A binder at this site had to cover exposed hydrophobic side chains on β-strands while accommodating the charged groups around them and the bare backbone of glycine-containing loops. The target was a protein from an Opitutae bacterium containing a calcium/calmodulin-dependent protein kinase II association domain, and the binder was a 64-residue miniprotein. All the structures and binding effects here were computed, and however believable, none was measured.

The target sequence, possibly one domain of the protein, was: MNYDIPRLWSDLINGGDVEGVLALYADNAPLFATFDPQPLDRPEQRRKYFEGFLGRPGAAVELDEASLGFVSTAEGAYHATGLYTFFYEENGILVRQAARFTFIVSVDQGPVILHHHSSLVPNPKPE

The starting design was: SVTREDLVEMLMDIFLDMSERVAQGIVRRAENAGRLDDARERIQPQYEEFLAEEAATGHHRRRQ

Folding the sequences together gives this model.
């Protein structure tokens, strides 16, 4: 089973490669993106999202490789879970946002993302 | 102008959980866009805060 999607996705983000990132998603793959409240399930919605994120100065992602988990299924697919941290400029300041992800990946014809969910890690309370 | 290596080190000082590889990628993309000096200028205040915190707490680098 090829479990390379989290690393490949992260490398493409950090390379600023919008086309490479988009090519990983199946045409109808829902994206519940970290920074958009609406599900993005059409190719043009995903494109607008990644163009927006990667157009921000300092846009990057740090994959926490020690957090990676993989569960393969009998139907040539797997779930990949883990943590990553996004960096990007907000109001002139480079900020850091920790997030949690799930990729559902099919490997039948090479790895393709069937579903991607990403949510912010809740802030500790109270501070 | 600012060197790539200097900016990589500044980013890693500001963010303890940012790897060198990620910092290098950020700097390379800024350089490819012709904005390396601009990128340095934008993060300088955060770097100044890091230096002030380091001076106040001794010589240990910490990201809080």
């Amino acid at each position: 089973m090829n479990y390379d999607i989290p690393r490949l996705w992260s490398d493409l983000i950090n390379g600023g490669d919008v086309e490479g990132v988009l090519a990983l998603y199946a045409d109808n793959a829902p994206l519940f993106a970290t920074f958009d409240p609406q599900p993005l399930d059409r190719p043009e919605q995903r494109r607008k999202y990644f163009e927006g994120f990667l157009g921000r100065p300092g846009a990057a992602v740090e994959l926490d490789e020690a957090s990676l988990g993989f569960v393969s299924t009998a139907e040539g697919a797997y779930h990949a879970t883990g943590l990553y941290t996004f960096f990007y400029e907000e109001n002139g300041i480079l900020v850091r946002q920790a997030a949690r992800f799930t990729f559902i990946v099919s490997v039948d014809q090479g790895p393709v993302i069937l579903h991607h969910h990403s949510s912010l890690v809740p802030n500790p309370k109270p501070e | 102008s600012v060197t790539r290596e200097d900016l990589v080190e500044m980013l890693m000082d500001i963010f303890l959980d940012m790897s060198e590889r990620v910092a290098q990628g950020i700097v390379r993309r800024a350089e490819n866009a012709g904005r390396l000096d601009d990128a340095r200028e934008r993060i300088q205040p955060q770097y100044e805060e890091f230096l002030a915190e380091e001076a106040a707490t001794g010589h240990h680098r910490r990201r809080q």

In the starting model, a binder loop lay across the target's strands. Its F15 rested against target F87, L94 and R96, its M18 also met F87, its D17 formed a salt bridge with R96, and its S19 hydrogen-bonded to E62. From the binder's second helix, R21 paired with target D11, while V22, I26 and R29 followed the stretch from target E62 back to G58. From the third helix, R42 paired with target E89 and Q46 lay against I93 and L94. A script chose the mutations, each made on the working design, meaning the best so far.

The first round combined V22A and R29N, and the modelled interaction got much weaker. Binder V22 had leaned on target E62, and binder R29 had hydrogen-bonded to the backbone of target A59. The variant could not be placed on the target with confidence, so its contacts were unknown. Both side chains had been shortened, and the pair could not show which mattered.

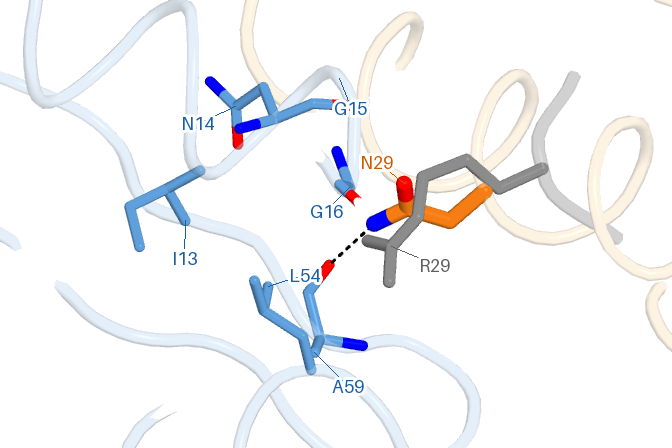
The R29N site is shown near target N14, G15, L54 and A59, with the old side chain in gray, the new one in orange and target residues in blue. These views use one predicted model apiece and draw its polar contacts as dashes; some don't hold up in repeat predictions, and the text doesn't count them.

Round two, F15L with D17H, was predicted to impair binding severely. The leucine still met target F87 and L94 but exchanged R96 for V95, and the histidine only grazed target E62 and R96, with no salt bridge. Two residues had thus loosened their hold on the same arginine, a plausible cause of the loss, although their shares could not be separated.

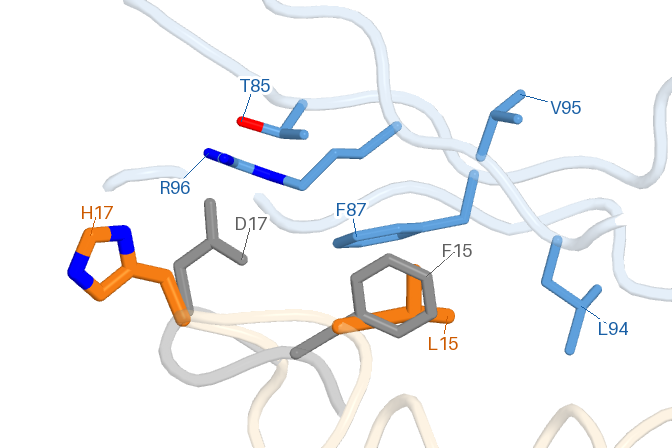
Binder mutations F15L and D17H are shown with target T85, F87, L94, V95 and R96.

With F15Y, in round three, the modelled interface deteriorated sharply. Tyrosine kept the ring's contacts with target F87, L94 and R96 and added a hydrogen bond to the backbone of V95, while binder I14 gained contact with L94. Those contacts did not explain the result. Perhaps the hydroxyl was costly to strip of water or nudged the ring from its best position.

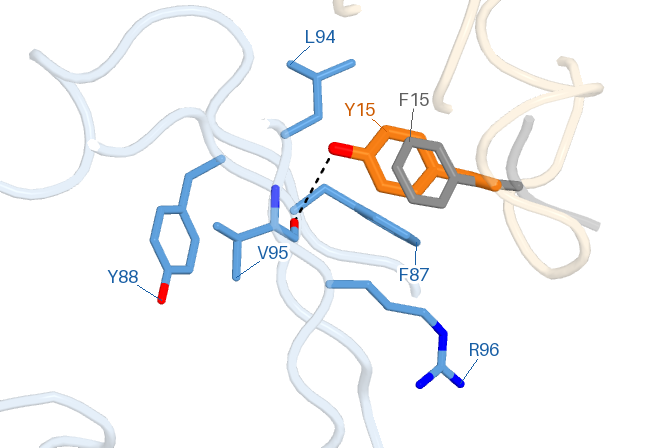
F15Y is seen beside target F87, L94, V95 and R96.

D38E and H60R came next and left predicted binding essentially unchanged. Neither position, one in the binder's third helix and one in its tail, made lasting contact with the target before or after. The starting sequence remained the working design.

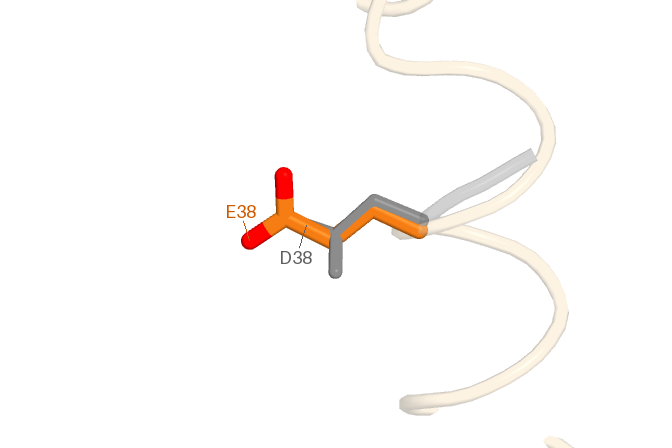
The view of D38E has no target residue close enough to be drawn.

In round five, V22A alone was expected to give a far weaker binder. Valine had sat against target E62, whereas alanine scarcely reached V61 and E62. A glutamate has a nonpolar stem beneath its charge, and removing two methyl groups probably left the packing there incomplete. This mutation was therefore enough to account for a large loss in the first round, leaving the effect of R29N unknown.

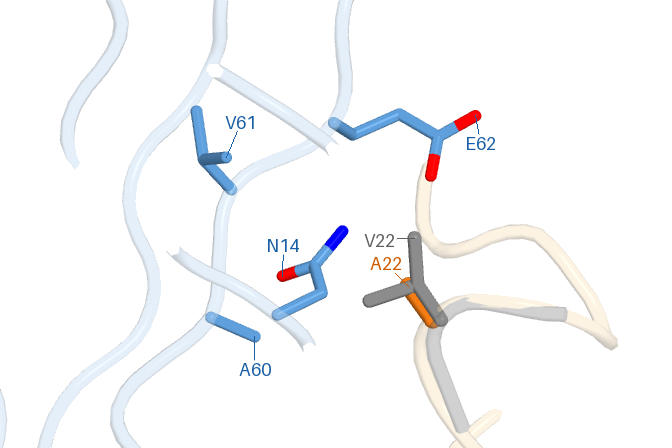
V22A is drawn with target N14, A60, V61 and E62.

I26M, in round six, made no appreciable difference to the modelled interaction. Isoleucine had covered target G58 and A60, and the longer, more flexible methionine kept G58 while trading A60 for L94. One hydrophobic contact seemed able to stand in for another, and the working design kept isoleucine.

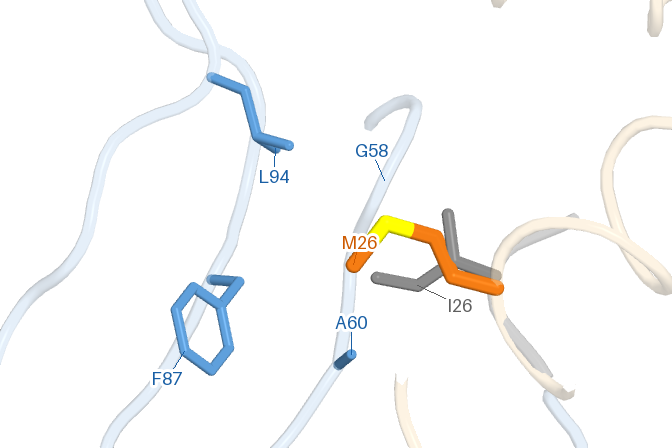
I26M appears among target G58, A60, F87 and L94.

Round seven introduced L11K, which was predicted to weaken binding greatly. The leucine, in the binder's first helix, had only brushed target L94, and the lysine variant had no reliable bound arrangement. So slight a contact hardly explained the loss. The leucine may have helped hold the binder's helices together, a job poorly suited to a charged side chain.

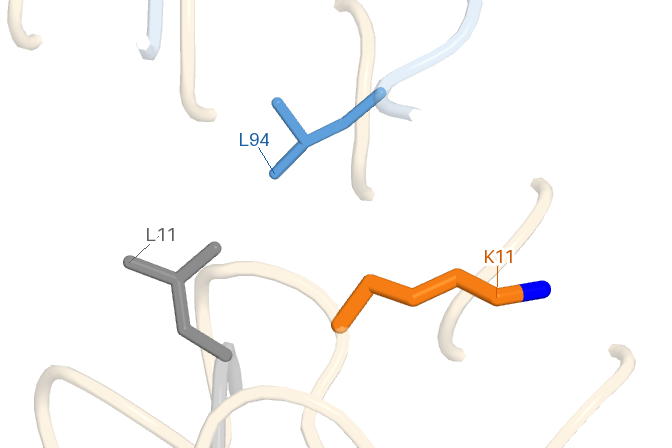
L11K is shown near target L94, with the variant superimposed on the earlier design's pose.

After R29K, in round eight, the modelled interface was about as good as before. Lysine preserved the hydrogen bond to the backbone of target A59, added one to the backbone of N14 and lay against that residue. Either long, positive side chain could apparently reach the target's carbonyl oxygens, and the mutation was not retained.

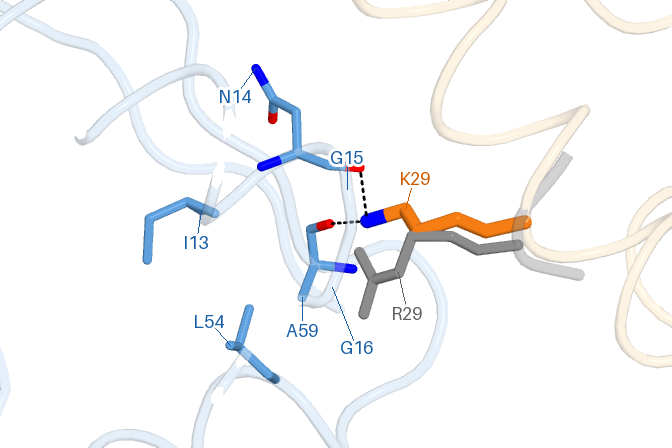
R29K is shown with target N14, G15, G16, L54 and A59.

The ninth round tried Q44L, and it was predicted to improve binding. Neither side chain at this position in the binder's third helix touched the target consistently, so the contacts offered no explanation. Leucine favors helices and may have steadied the binder's own fold. The Q44L variant became the working design.

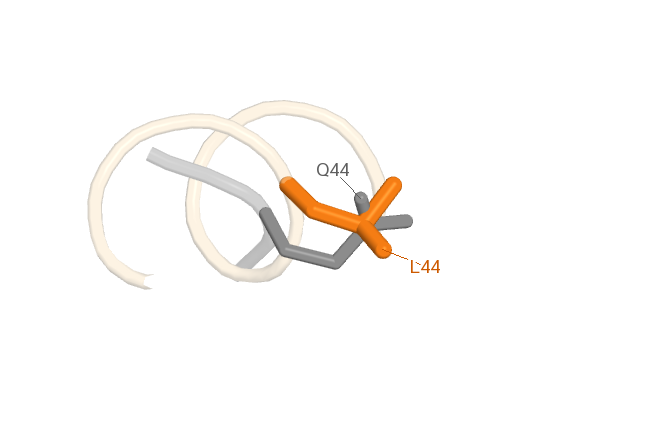
Q44L is shown with no target residue near enough to include.

On that background, G25S had little effect on predicted binding. The glycine, in the binder's second helix, had made no persistent contact, and serine now touched target N14. There was evidently room for a small side chain but no clear benefit, so glycine stayed.

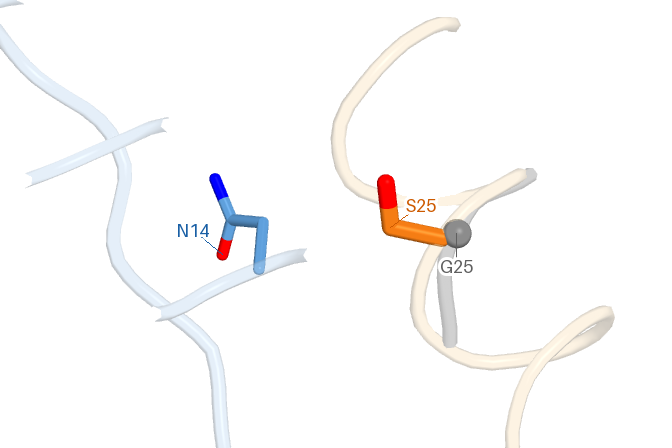
G25S is drawn next to target N14.

In round eleven, F15E made the modelled interaction far weaker. Glutamate still lay against target F87 and L94 but lost the contact with R96, forming no salt bridge despite the opposite charge. Binder Q46 gained a hydrogen bond to the backbone of target G92. The likely cost was replacing a broad nonpolar ring with a carboxylate against hydrophobic neighbors.

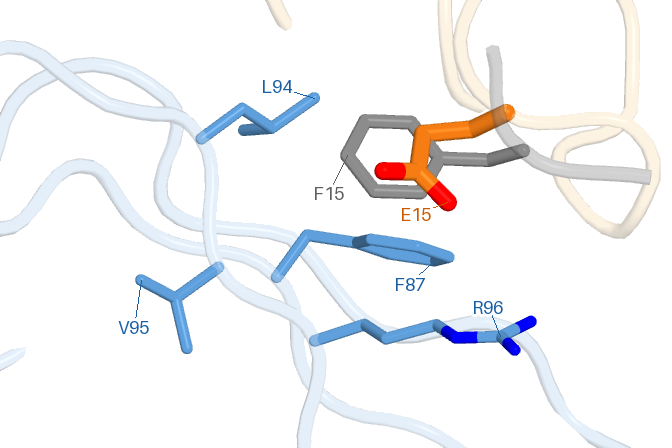
F15E is seen with target F87, L94, V95 and R96.

F15R followed, and this variant was expected to be a much weaker binder. Arginine touched target F87 and hydrogen-bonded to the backbone of L94, but brought its positive charge close to R96. Repulsion may have contributed. Since tyrosine and glutamate had also fared badly, however, the broader inference was that this spot preferred a wholly nonpolar side chain.

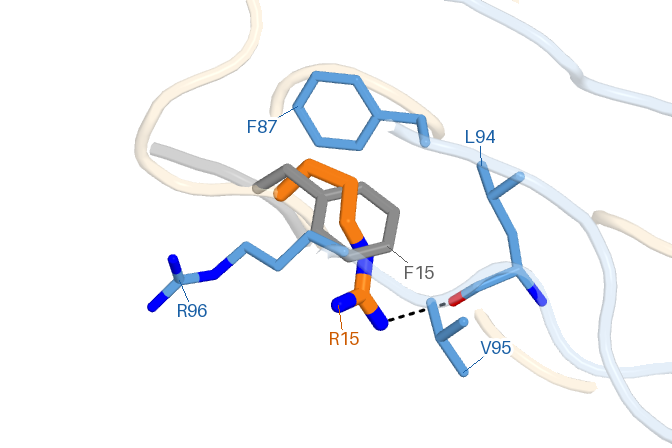
F15R is drawn against target F87, L94, V95 and R96.

Round thirteen made L16P, and predicted binding stayed about level. Neither residue held a contact with the target. Although it sat between binder F15 and D17, the loop apparently accepted proline's restricted backbone. The working design kept leucine.

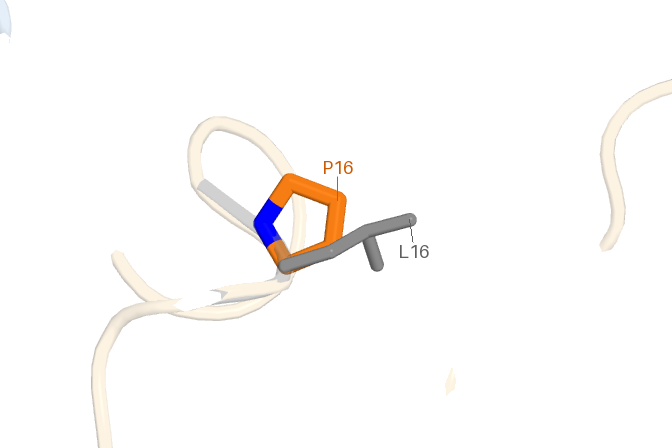
The close-up of L16P contains no target residue, as none lies near enough.

D17Q, in round fourteen, was predicted to weaken binding. Aspartate had both nestled against target R96 and formed a salt bridge with it, whereas glutamine offered only a hydrogen bond. This suggested that a neutral partner was an incomplete substitute for the negative charge, consistent with the earlier pair containing D17H.

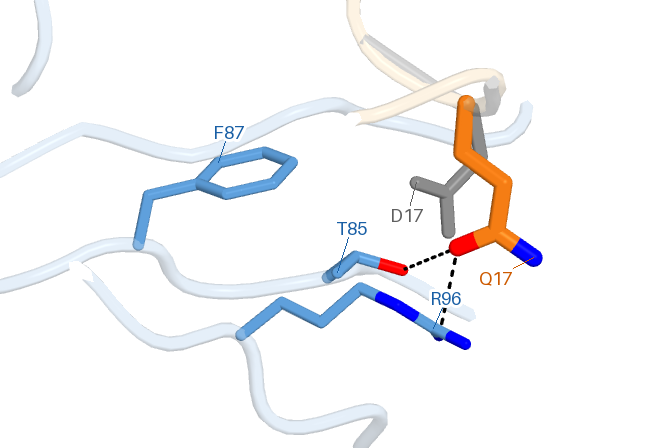
D17Q is shown alongside target T85, F87 and R96.

When round fifteen paired F15Y with R42K, the modelled interface deteriorated. Tyrosine again met target F87, L94 and R96, this time hydrogen-bonding to the backbone of L94. Lysine kept the salt bridge with target E89 and exchanged contact with P57 for G92. The earlier result made tyrosine the likelier cause. The loss was smaller than for F15Y alone, but the working design now also carried Q44L, so lysine could not be credited with softening it.

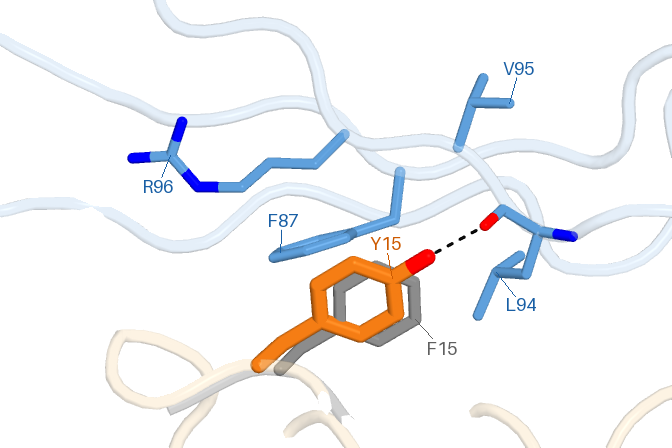
The F15Y mutation of this pair is shown with target F87, L94, V95 and R96.

In round sixteen, I14M together with A39F was predicted to strengthen binding. Neither position, in the binder's first and third helices respectively, made sustained target contact before or after, but binder I43 now settled against target L94. The new side chains may have adjusted the packing between helices and brought I43 forward. Neither was tested alone, and both entered the working design.

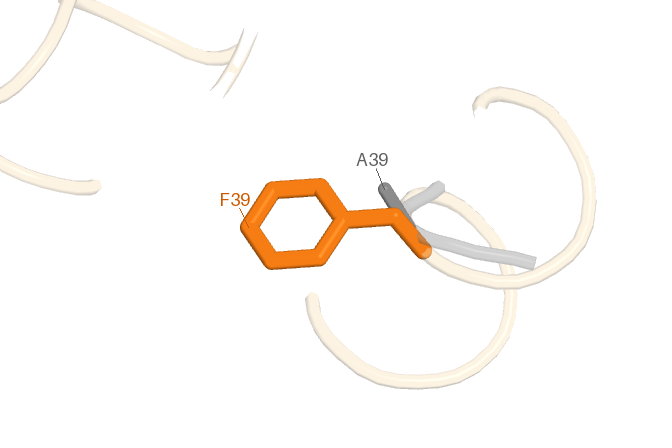
A39F is shown without target residues, none being within drawing range.

Round seventeen combined F15L and V22I, and the modelled interaction got substantially weaker. Leucine met target F87 and L94 but not R96, while isoleucine kept target E62 and also reached F87. Binder L16 gained a backbone hydrogen bond to target R96, and binder Q46 one to the backbone of G92. Meanwhile, binder D17 no longer lay snugly against R96, and binder I43 left L94. Both variants containing F15L had lost the side-chain contact between that position and R96, hinting that the flat ring mattered beyond its hydrophobicity, although neither isolated the mutation.

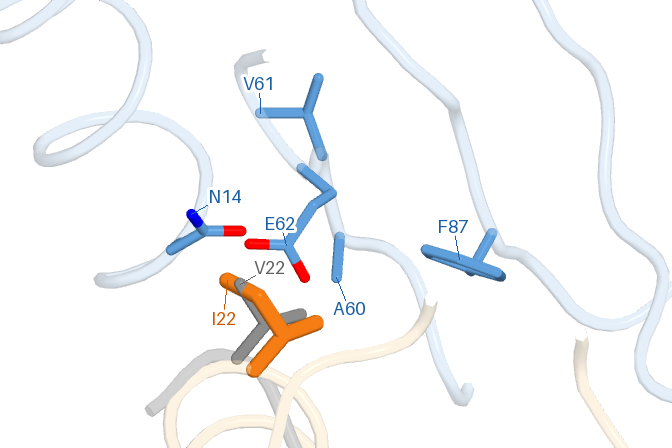
V22I is drawn among target N14, A60, V61, E62 and F87.

The best design overall came from round sixteen and carried I14M, A39F and Q44L. It was expected to be a much stronger binder than the start, and its interface was predicted with confidence. Its sequence was: SVTREDLVEMLMDMFLDMSERVAQGIVRRAENAGRLDDFRERILPQYEEFLAEEAATGHHRRRQ

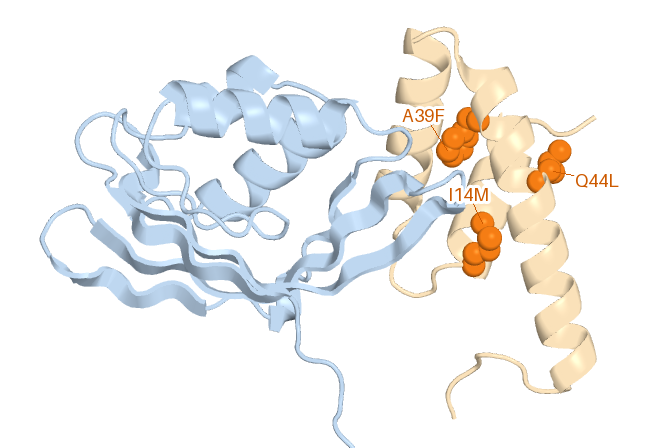
The final complex is shown with the target in pale blue, the binder in pale orange and the side chains that differ from the start as orange spheres.

For this target, the predictions favored phenylalanine at binder position 15, against target F87, L94 and R96, and an aspartate at 17 to pair with R96. They favored valine over alanine at binder position 22, against target E62, and leucine over lysine at 11. There was more latitude at binder position 26, which took isoleucine or methionine, and at 29, where arginine or lysine could bond to the target's backbone. Binder M18 on target F87, S19 on E62, R21 on D11, R42 on E89, and I43 and Q46 on L94 completed the modelled interface, though none was tested alone.

The changes to avoid were a hydroxyl or a charge at binder position 15, probably a leucine there too, loss of the charge at 17, a smaller side chain at 22 and a lysine at 11. Extra hydrogen bonds did not make up for replacing the phenylalanine. The predictions instead favored preserving these contacts and placing hydrophobic side chains in the supporting helices, as with L44 and the M14 and F39 pair, which made no steady contact with the target themselves.